Side-chain swaps in a nanobody against a Verrucomicrobiaceae DUF4279 domain-containing protein

The target sequence, which may be a single domain of this DUF4279 protein: MPTHTAYIYFGIQGDFDPYEFANRIKLSPDECVAKRANNPDHQIPKASLLRYAQVETFSDLIDIYELAERSIDILEPHLDSLISAIRDYDADPIFQVVLYYPVSEDISTPAFGFSKRVVSIIASTGASIDIDTYRL

The starting nanobody (VHH): QVKLEESGGGLVQAGRSLRLSCAASEHFFGLDLMGWFRQAPGKERESVAVILISSGSASYADSVKGRFTISRDNAKKTLYLQMNSLKPEDTAVYYCAAFPPDKHGEPSWGQGTQVTVSS

Co-folded model of the target and the binder:
């Protein structure tokens, strides 16, 4: 049986130079892609994209509470500059949760939720929360 | 929707190795998870190995851990499965799959490549 796969990141998108955005907050993004990169595929992406504080787990037991805490621990030292950059660049922030799990009678349902601390920090950024689940 | 084409299957003796390839019609940008799945005669399709495109982190079924390695080459738009120390129980049709980040998007599947491991 395959293990569960889950990851979380703080996503930023918008119509701005993503390298300037990243330089503002002094945190290395896990992914940084400019809107319409100059090549045959410049129609993708339609907006600049960044991923921050990406955390991953491959486990028989997935605990989204714990995974979210780890992501927020990475963001928190940079929170003021992140909020300022989101405002100044009119960016669209998203707290993304992605879960791939096998459907099996022998596998426990993942622990799913966010602490008060996590919710408060997400709210302070203006981010929406998006949750994608996939069966393997 | 990305099109996927598997190759590298065949008939091989137990203990030998094969390398499967999965050519994608588009670069992996915009894909999230890719993987290899297999279906043996009379059995349900099962996950063999998966890889997160952004990080390169991978996970394996217990039955193949330590013997199989998933990898990717973004420039060649190709996903690989290195299968070492093959066993008759590994006999199956192997499929490549790609999962988009949109939870309402459907996975893309290849047509499959047959791997047969004889004693």
């Amino acid at each position: 049986m395959p293990t569960h796969t889950a990851y979380i990141y703080f996503g930023i998108q918008g119509d701005f130079d993503p390298y300037e955005f990243a330089n503002r907050i002094k945190l290395s993004p896990d992914e940084c892609v400019a809107k319409r990169a100059n090549n045959p595929d410049h129609q993708i992406p339609k907006a600049s994209l960044l991923r921050y504080a990406q955390v991953e787990t491959f486990s028989d037991l997935i605990d989204i509470y714990e995974l979210a805490e780890r992501s927020i621990d990475i963001l928190e030292p940079h929170l003021d500059s992140l909020i300022s950059a989101i405002r100044d660049y009119d960016a669209d922030p998203i707290f993304q949760v992605v879960l791939y799990y096998p459907v099996s009678e022998d596998i426990s349902t993942p622990a799913f939720g966010f602490s008060k601390r996590v919710v408060s920090i997400i709210a302070s950024t203006g981010a929406s929360i998006d949750i994608d689940t996939y069966r393997l | 929707q990305v099109k996927l084409e598997e190759s590298g299957g065949g008939l091989v003796q137990a203990g030998r190795s094969l390398r499967l390839s999965c050519a994608a019609s588009e670069h992996f940008f915009g894909l999230d998870l890719m993987g290899w799945f297999r279906q043996a005669p009379g059995k349900e399709r099962e996950s063999v190995a998966v890889i997160l495109i952004s990080s390169g982190s991978a996970s394996y079924a217990d039955s193949v851990k330590g013997r199989f390695t998933i990898s990717r080459d973004n420039a060649k738009k190709t996903l690989y499965l290195q299968m070492n120390s093959l066993k008759p129980e590994d006999t199956a049709v192997y499929y490549c799959a790609a999962f988009p980040p949109d939870k309402h998007g459907e996975p893309s599947w290849g047509q499959g490549t047959q791997v047969t491991v004889s004693s």

The site lies mostly on the target's strands. It offers aromatic side chains (Y7, Y9, F58, Y100, Y134), acidic ones (D30, E31, E56, D130, D132) and the basic R51, while loops supply N38, I44, P45 and L136. At the start, the binder's CDR1 sits by target Y7, R51 and Y100, CDR2 by E56 and F58, and CDR3 along Y134. Numbering is sequential along each chain, with no antibody scheme.

All structures and outcomes here are computed predictions, not lab measurements. Each variant is compared with the template, meaning the best design so far.

1. Here's the takeaway for L33V in CDR1: predicted binding deteriorates. The binder's L33 rests against target Y100, and with valine the complex has no reliable pose. Valine is shorter and branches closer to the backbone, so it may fail to reach the ring.

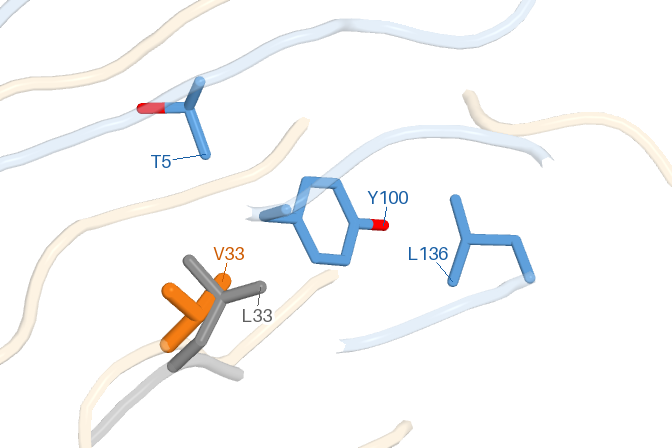
Binder swap L33V, with the old side chain in gray, the new one in orange, and target T5, Y100 and L136 in blue. The close-ups each come from a single predicted structure, whose polar contacts are dashed; the text goes by what most predictions agree on, which may be fewer bonds.

2. With S55R applied in CDR2, binding is presumably maintained. Serine hydrogen-bonds to target E56, whereas arginine forms salt bridges with D30 and E56 and bonds to the backbone of Q54. The cost of desolvating and ordering a long side chain may cancel those gains. The template keeps serine.

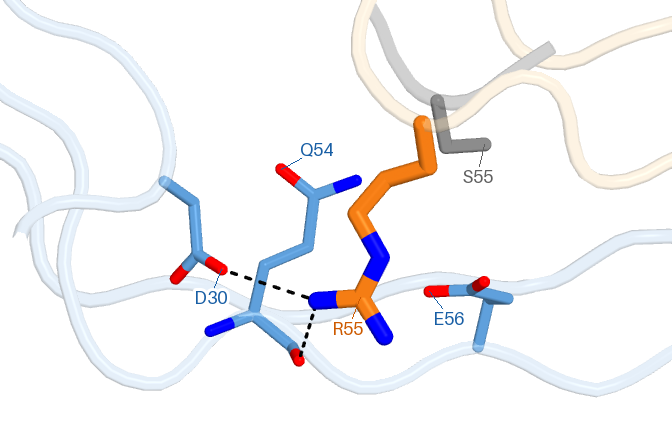
S55R beside target D30, Q54 and E56.

3. Judged against the template, the S59T variant's predicted hold on the target is looser. S59 in CDR2 lies against target F58, and the threonine version cannot be placed with confidence. Its extra methyl may crowd a close fit, though that is only a guess.

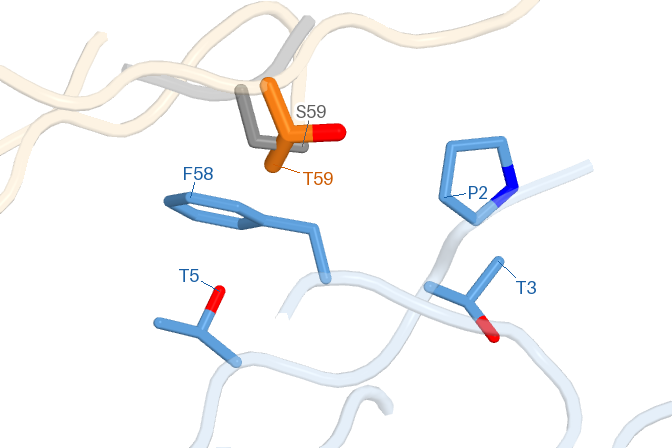
S59T with target P2, T3, T5 and F58.

4. The modelled interaction of the D32N variant loses strength against the template. D32 in CDR1 hydrogen-bonds to target Y7 and Y100 and makes a salt bridge with R51. Asparagine, similar in shape but neutral, yields no trustworthy pose, which suggests that this template depends on an acidic partner for R51.

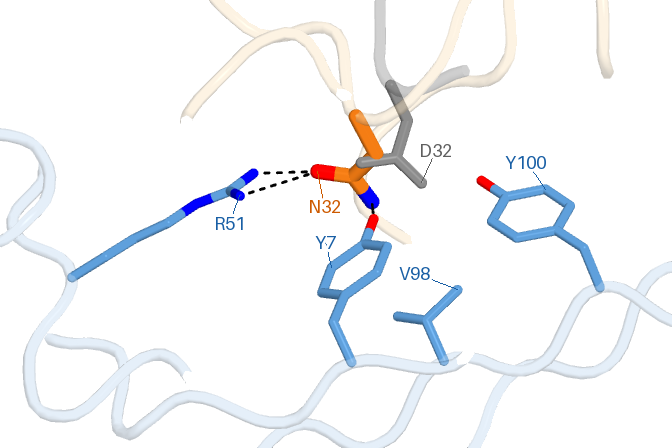
D32N among target Y7, R51, V98 and Y100.

5. The takeaway for P101E in CDR3 is that predicted binding improves. Proline contributes a backbone hydrogen bond to target Y134, while glutamate forms a salt bridge with R51. That pairing apparently outweighs the losses: binder D102 and K103 give up backbone bonds to target Y134, and binder F29 leaves target I44. E101 enters the template.

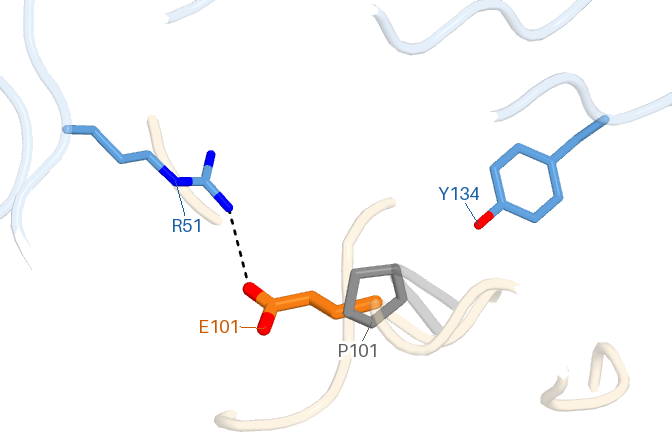
P101E with target R51 and Y134.

6. With D32G applied, binding is predicted to be enhanced. Glycine gives up the aspartate's hydrogen bonds and only grazes target Y7 and Y100. In exchange, binder E101 bonds to target Y7, and binder P100 gains a backbone bond to target Y100 and contact with Y134. With E101 already serving R51, the aspartate is plausibly dispensable, and removing it may let CDR3 settle in. G32 is carried forward.

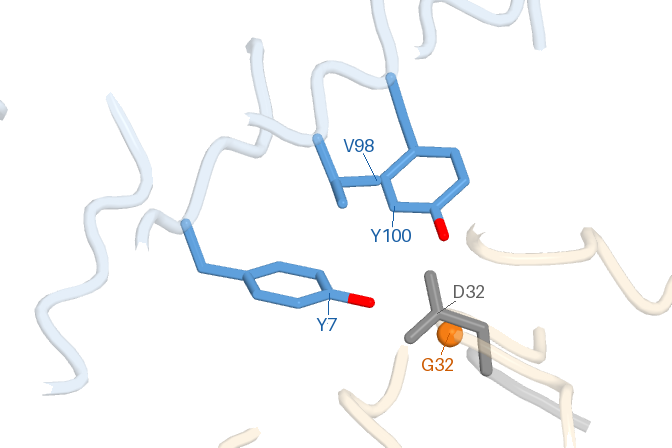
D32G near target Y7, V98 and Y100.

7. Compared with the template, the P100F variant has a looser computed hold. P100 in CDR3 leans on target Y134 and bonds through its backbone to Y100. Phenylalanine makes just a backbone bond to Y134, with no steady packing from its ring. Proline's restraint on the loop may matter more than extra hydrophobic surface.

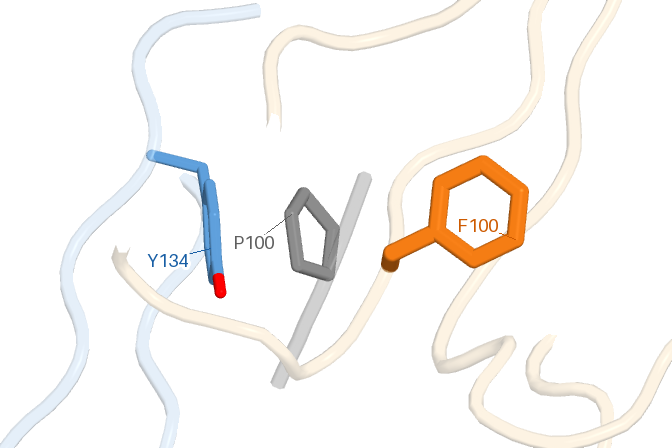
P100F next to target Y134.

8. The P100I variant's predicted interaction loses strength against the template. Isoleucine also trades proline's contacts for a backbone bond to target Y134, and new contacts from binder F29, L33 and F99 do not compensate. An aromatic and an aliphatic replacement both fall short, which points to proline's backbone geometry.

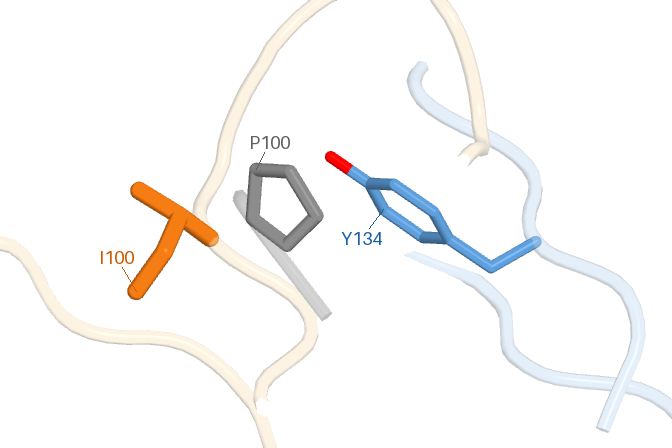
P100I next to target Y134.

9. For D102G in CDR3, the takeaway is that expected binding holds steady. Aspartate bonds to target Y134 through its backbone, and glycine does the same with D132. The position seems to work through its main chain, which would explain why the side chain is hardly missed. The template retains D102.

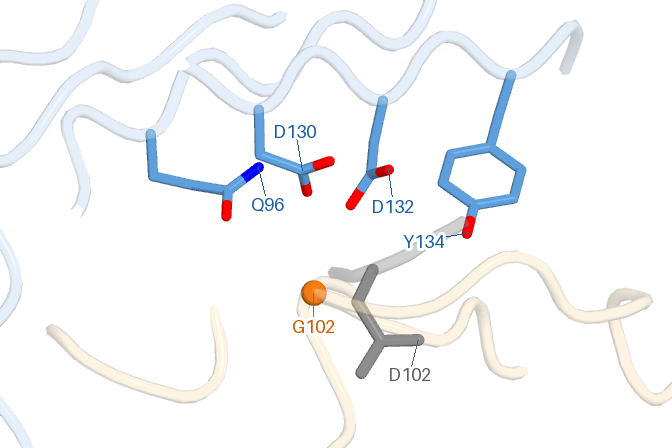
D102G with target Q96, D130, D132 and Y134.

10. With S54V in CDR2, modelled binding is enhanced. Serine's hydrogen bond to target Q54 gives way to packing against E31 and R51, whose side chains have nonpolar stems that can suit a small hydrophobe. Binder F29 also picks up target P45 and L49, and binder L33 reaches target T5, so some of the benefit may be indirect. V54 joins the template.

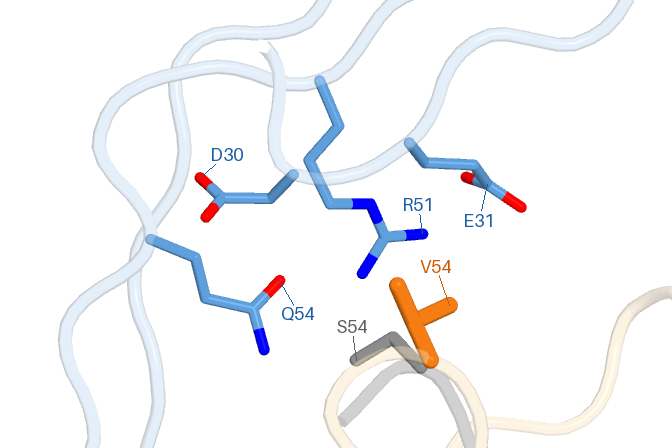
S54V among target D30, E31, R51 and Q54.

11. Judged against the template, the F28N variant's predicted hold is far looser. Neither residue at this CDR1 position keeps a steady contact with the target, yet its neighbor F29 loses target N38, I44 and P45. F28 probably supports the loop shape that presents F29, a job a small polar residue would do poorly.

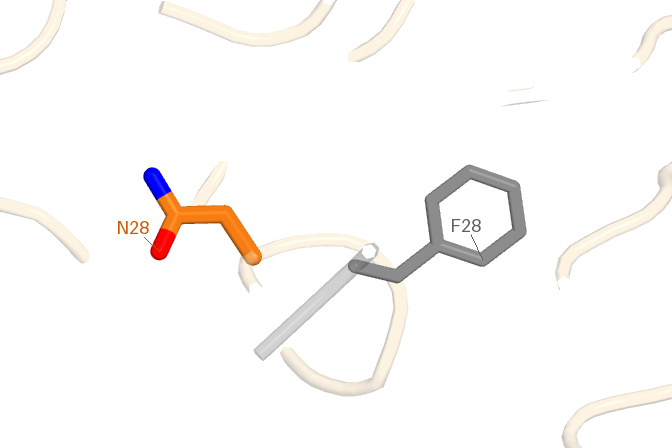
F28N, with no target residue near enough to draw.

12. The computed interaction of the S57G variant keeps about the strength of the template. S57 in CDR2 hydrogen-bonds to target E56 and touches F58, while glycine scarcely reaches either. Those contacts seem to add little, perhaps because other CDR2 residues engage the same patch. Serine stays.

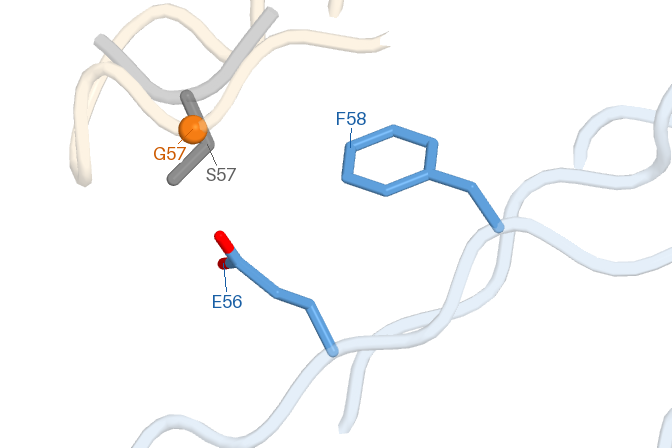
S57G beside target E56 and F58.

13. Here's the takeaway for G32R: predicted binding deteriorates sharply. Unlike glycine, arginine reaches target V98, forms a salt bridge with D132 and hydrogen-bonds to Y134. But binder F29, L33 and P100 lose their respective contacts with target L49, T5 and Y100. The likely problem is bulk that disturbs the surrounding fit.

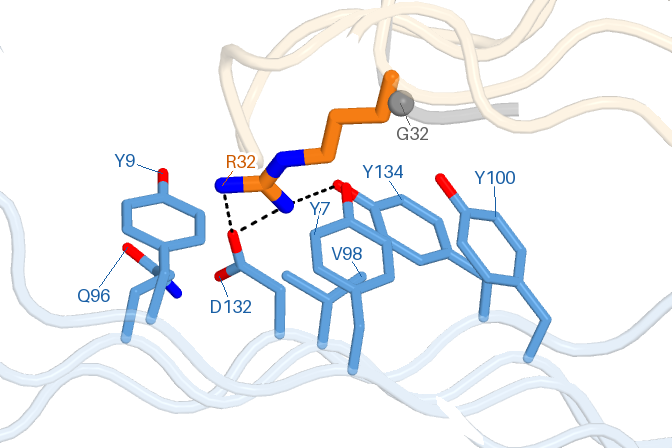
G32R with target Y7, Y9, Q96, V98, Y100, D132 and Y134.

14. With E101P applied, binding is expected to be greatly reduced. In this template the glutamate packs against and hydrogen-bonds to target Y7 and Y9, pairs with R51 and makes a backbone bond to Y134. The restored proline merely lies against target Q96 and V98. With binder D32 already gone, R51 is left without an acidic partner from the binder, which may explain the size of the drop.

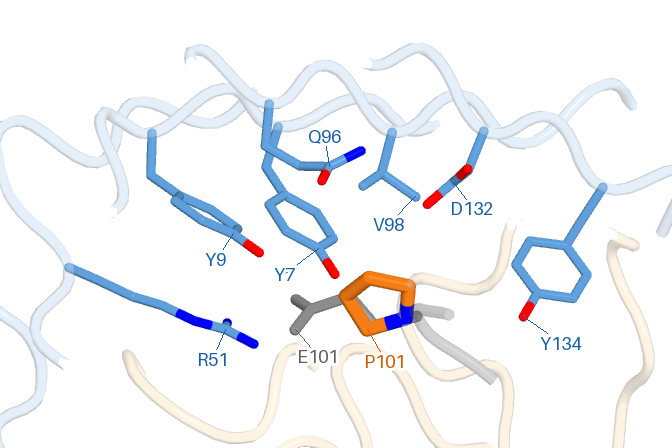
E101P with target Y7, Y9, R51, Q96, V98, D132 and Y134.

15. Next to the template, the G32V variant's modelled grip is much looser. Valine only brushes target Y7, while binder L33 loses target T5 and binder P100 loses its backbone bond to target Y100. Arginine causes these losses too, suggesting that the fit now needs glycine's small size or backbone freedom.

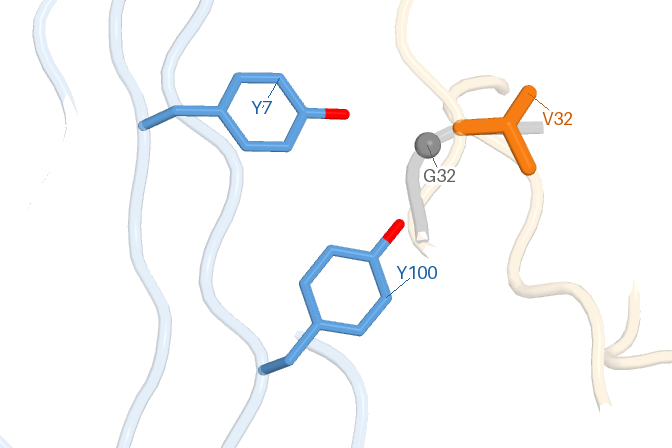
G32V near target Y7 and Y100.

16. The G105A variant's predicted interaction gains strength over the template. G105 in CDR3 skims target Y134, and alanine has no lasting target contact. Binder P100 moves its backbone bond from target Y100 to Y134 and stops packing there, and binder L33 leaves target T5. These contacts don't explain the gain, though alanine may stiffen the loop. A105 is kept.

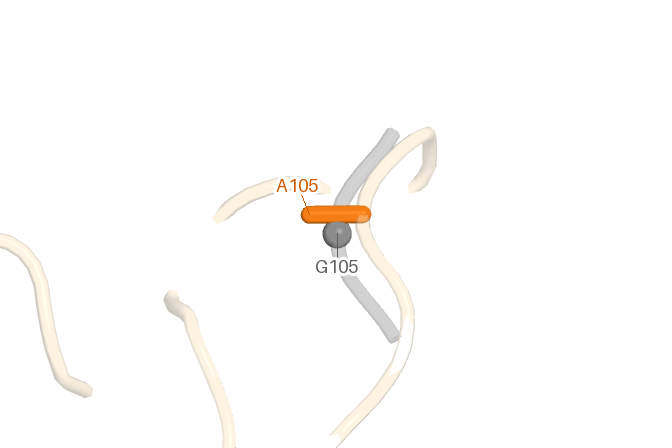
G105A, with no target residue within drawing range.

17. The takeaway for K103E in CDR3 is that computed binding deteriorates. Lysine forms a salt bridge with target D130. Glutamate loses it and sits against the like-charged D132, and binder E101 stops packing against target Y9. Repulsion from this acidic patch is the natural reading.

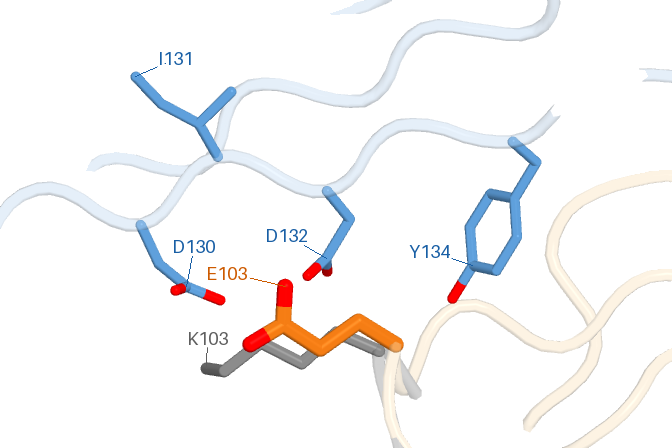
K103E with target D130, I131, D132 and Y134.

18. With G32I applied, predicted binding is greatly reduced. Glycine sits lightly by target Y7 and Y100, whereas isoleucine leaves no dependable pose to inspect. The result agrees with the idea, drawn from arginine and valine, that this spot has little room.

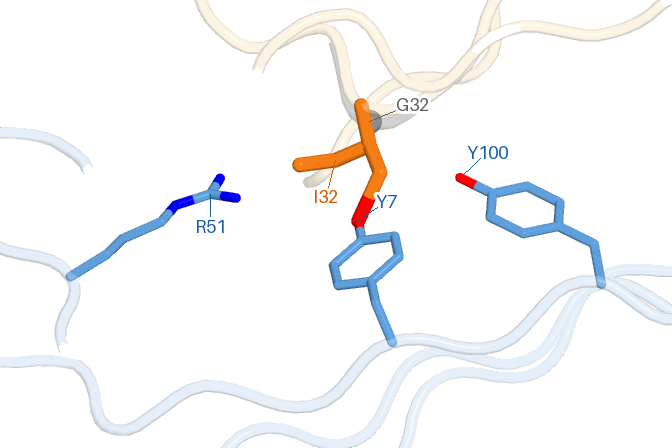
G32I among target Y7, R51 and Y100.

The best design overall carries D32G, S54V, P101E and G105A. It is predicted to bind far better than the start, with a confidently modelled interface.

Its sequence: QVKLEESGGGLVQAGRSLRLSCAASEHFFGLGLMGWFRQAPGKERESVAVILIVSGSASYADSVKGRFTISRDNAKKTLYLQMNSLKPEDTAVYYCAAFPEDKHAEPSWGQGTQVTVSS

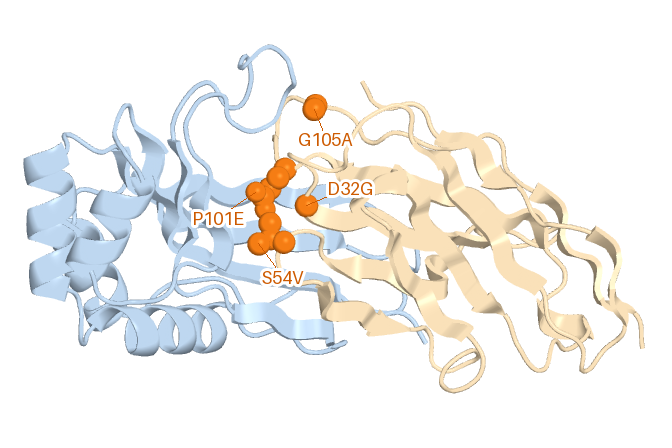
The whole final complex, with the target in pale blue, the binder in pale orange and the side chains that differ from the start as orange spheres.

So what does this target want? The predictions favor an acidic partner for target R51, best supplied here by binder E101, which also engages target Y7 and Y9. With that glutamate present, they favor glycine at binder position 32. Elsewhere in CDR3 they prefer proline at 100, lysine at 103 facing target D130, and alanine at 105, while binder F99 covers target Y100, Y134 and L136.

In CDR1, the predictions favor leucine at 33 against target Y100, and phenylalanine at 28, apparently to keep F29 on the target's loops. In CDR2, they favor valine at 54 against target E31 and R51, and serine at 59 against F58. Binder positions 55, 57 and 102 each tolerate the one swap tried. The things to avoid are bulk at binder position 32, negative charge at 103, leaving target R51 unpaired, and assuming that a loop residue is expendable because it doesn't touch the target.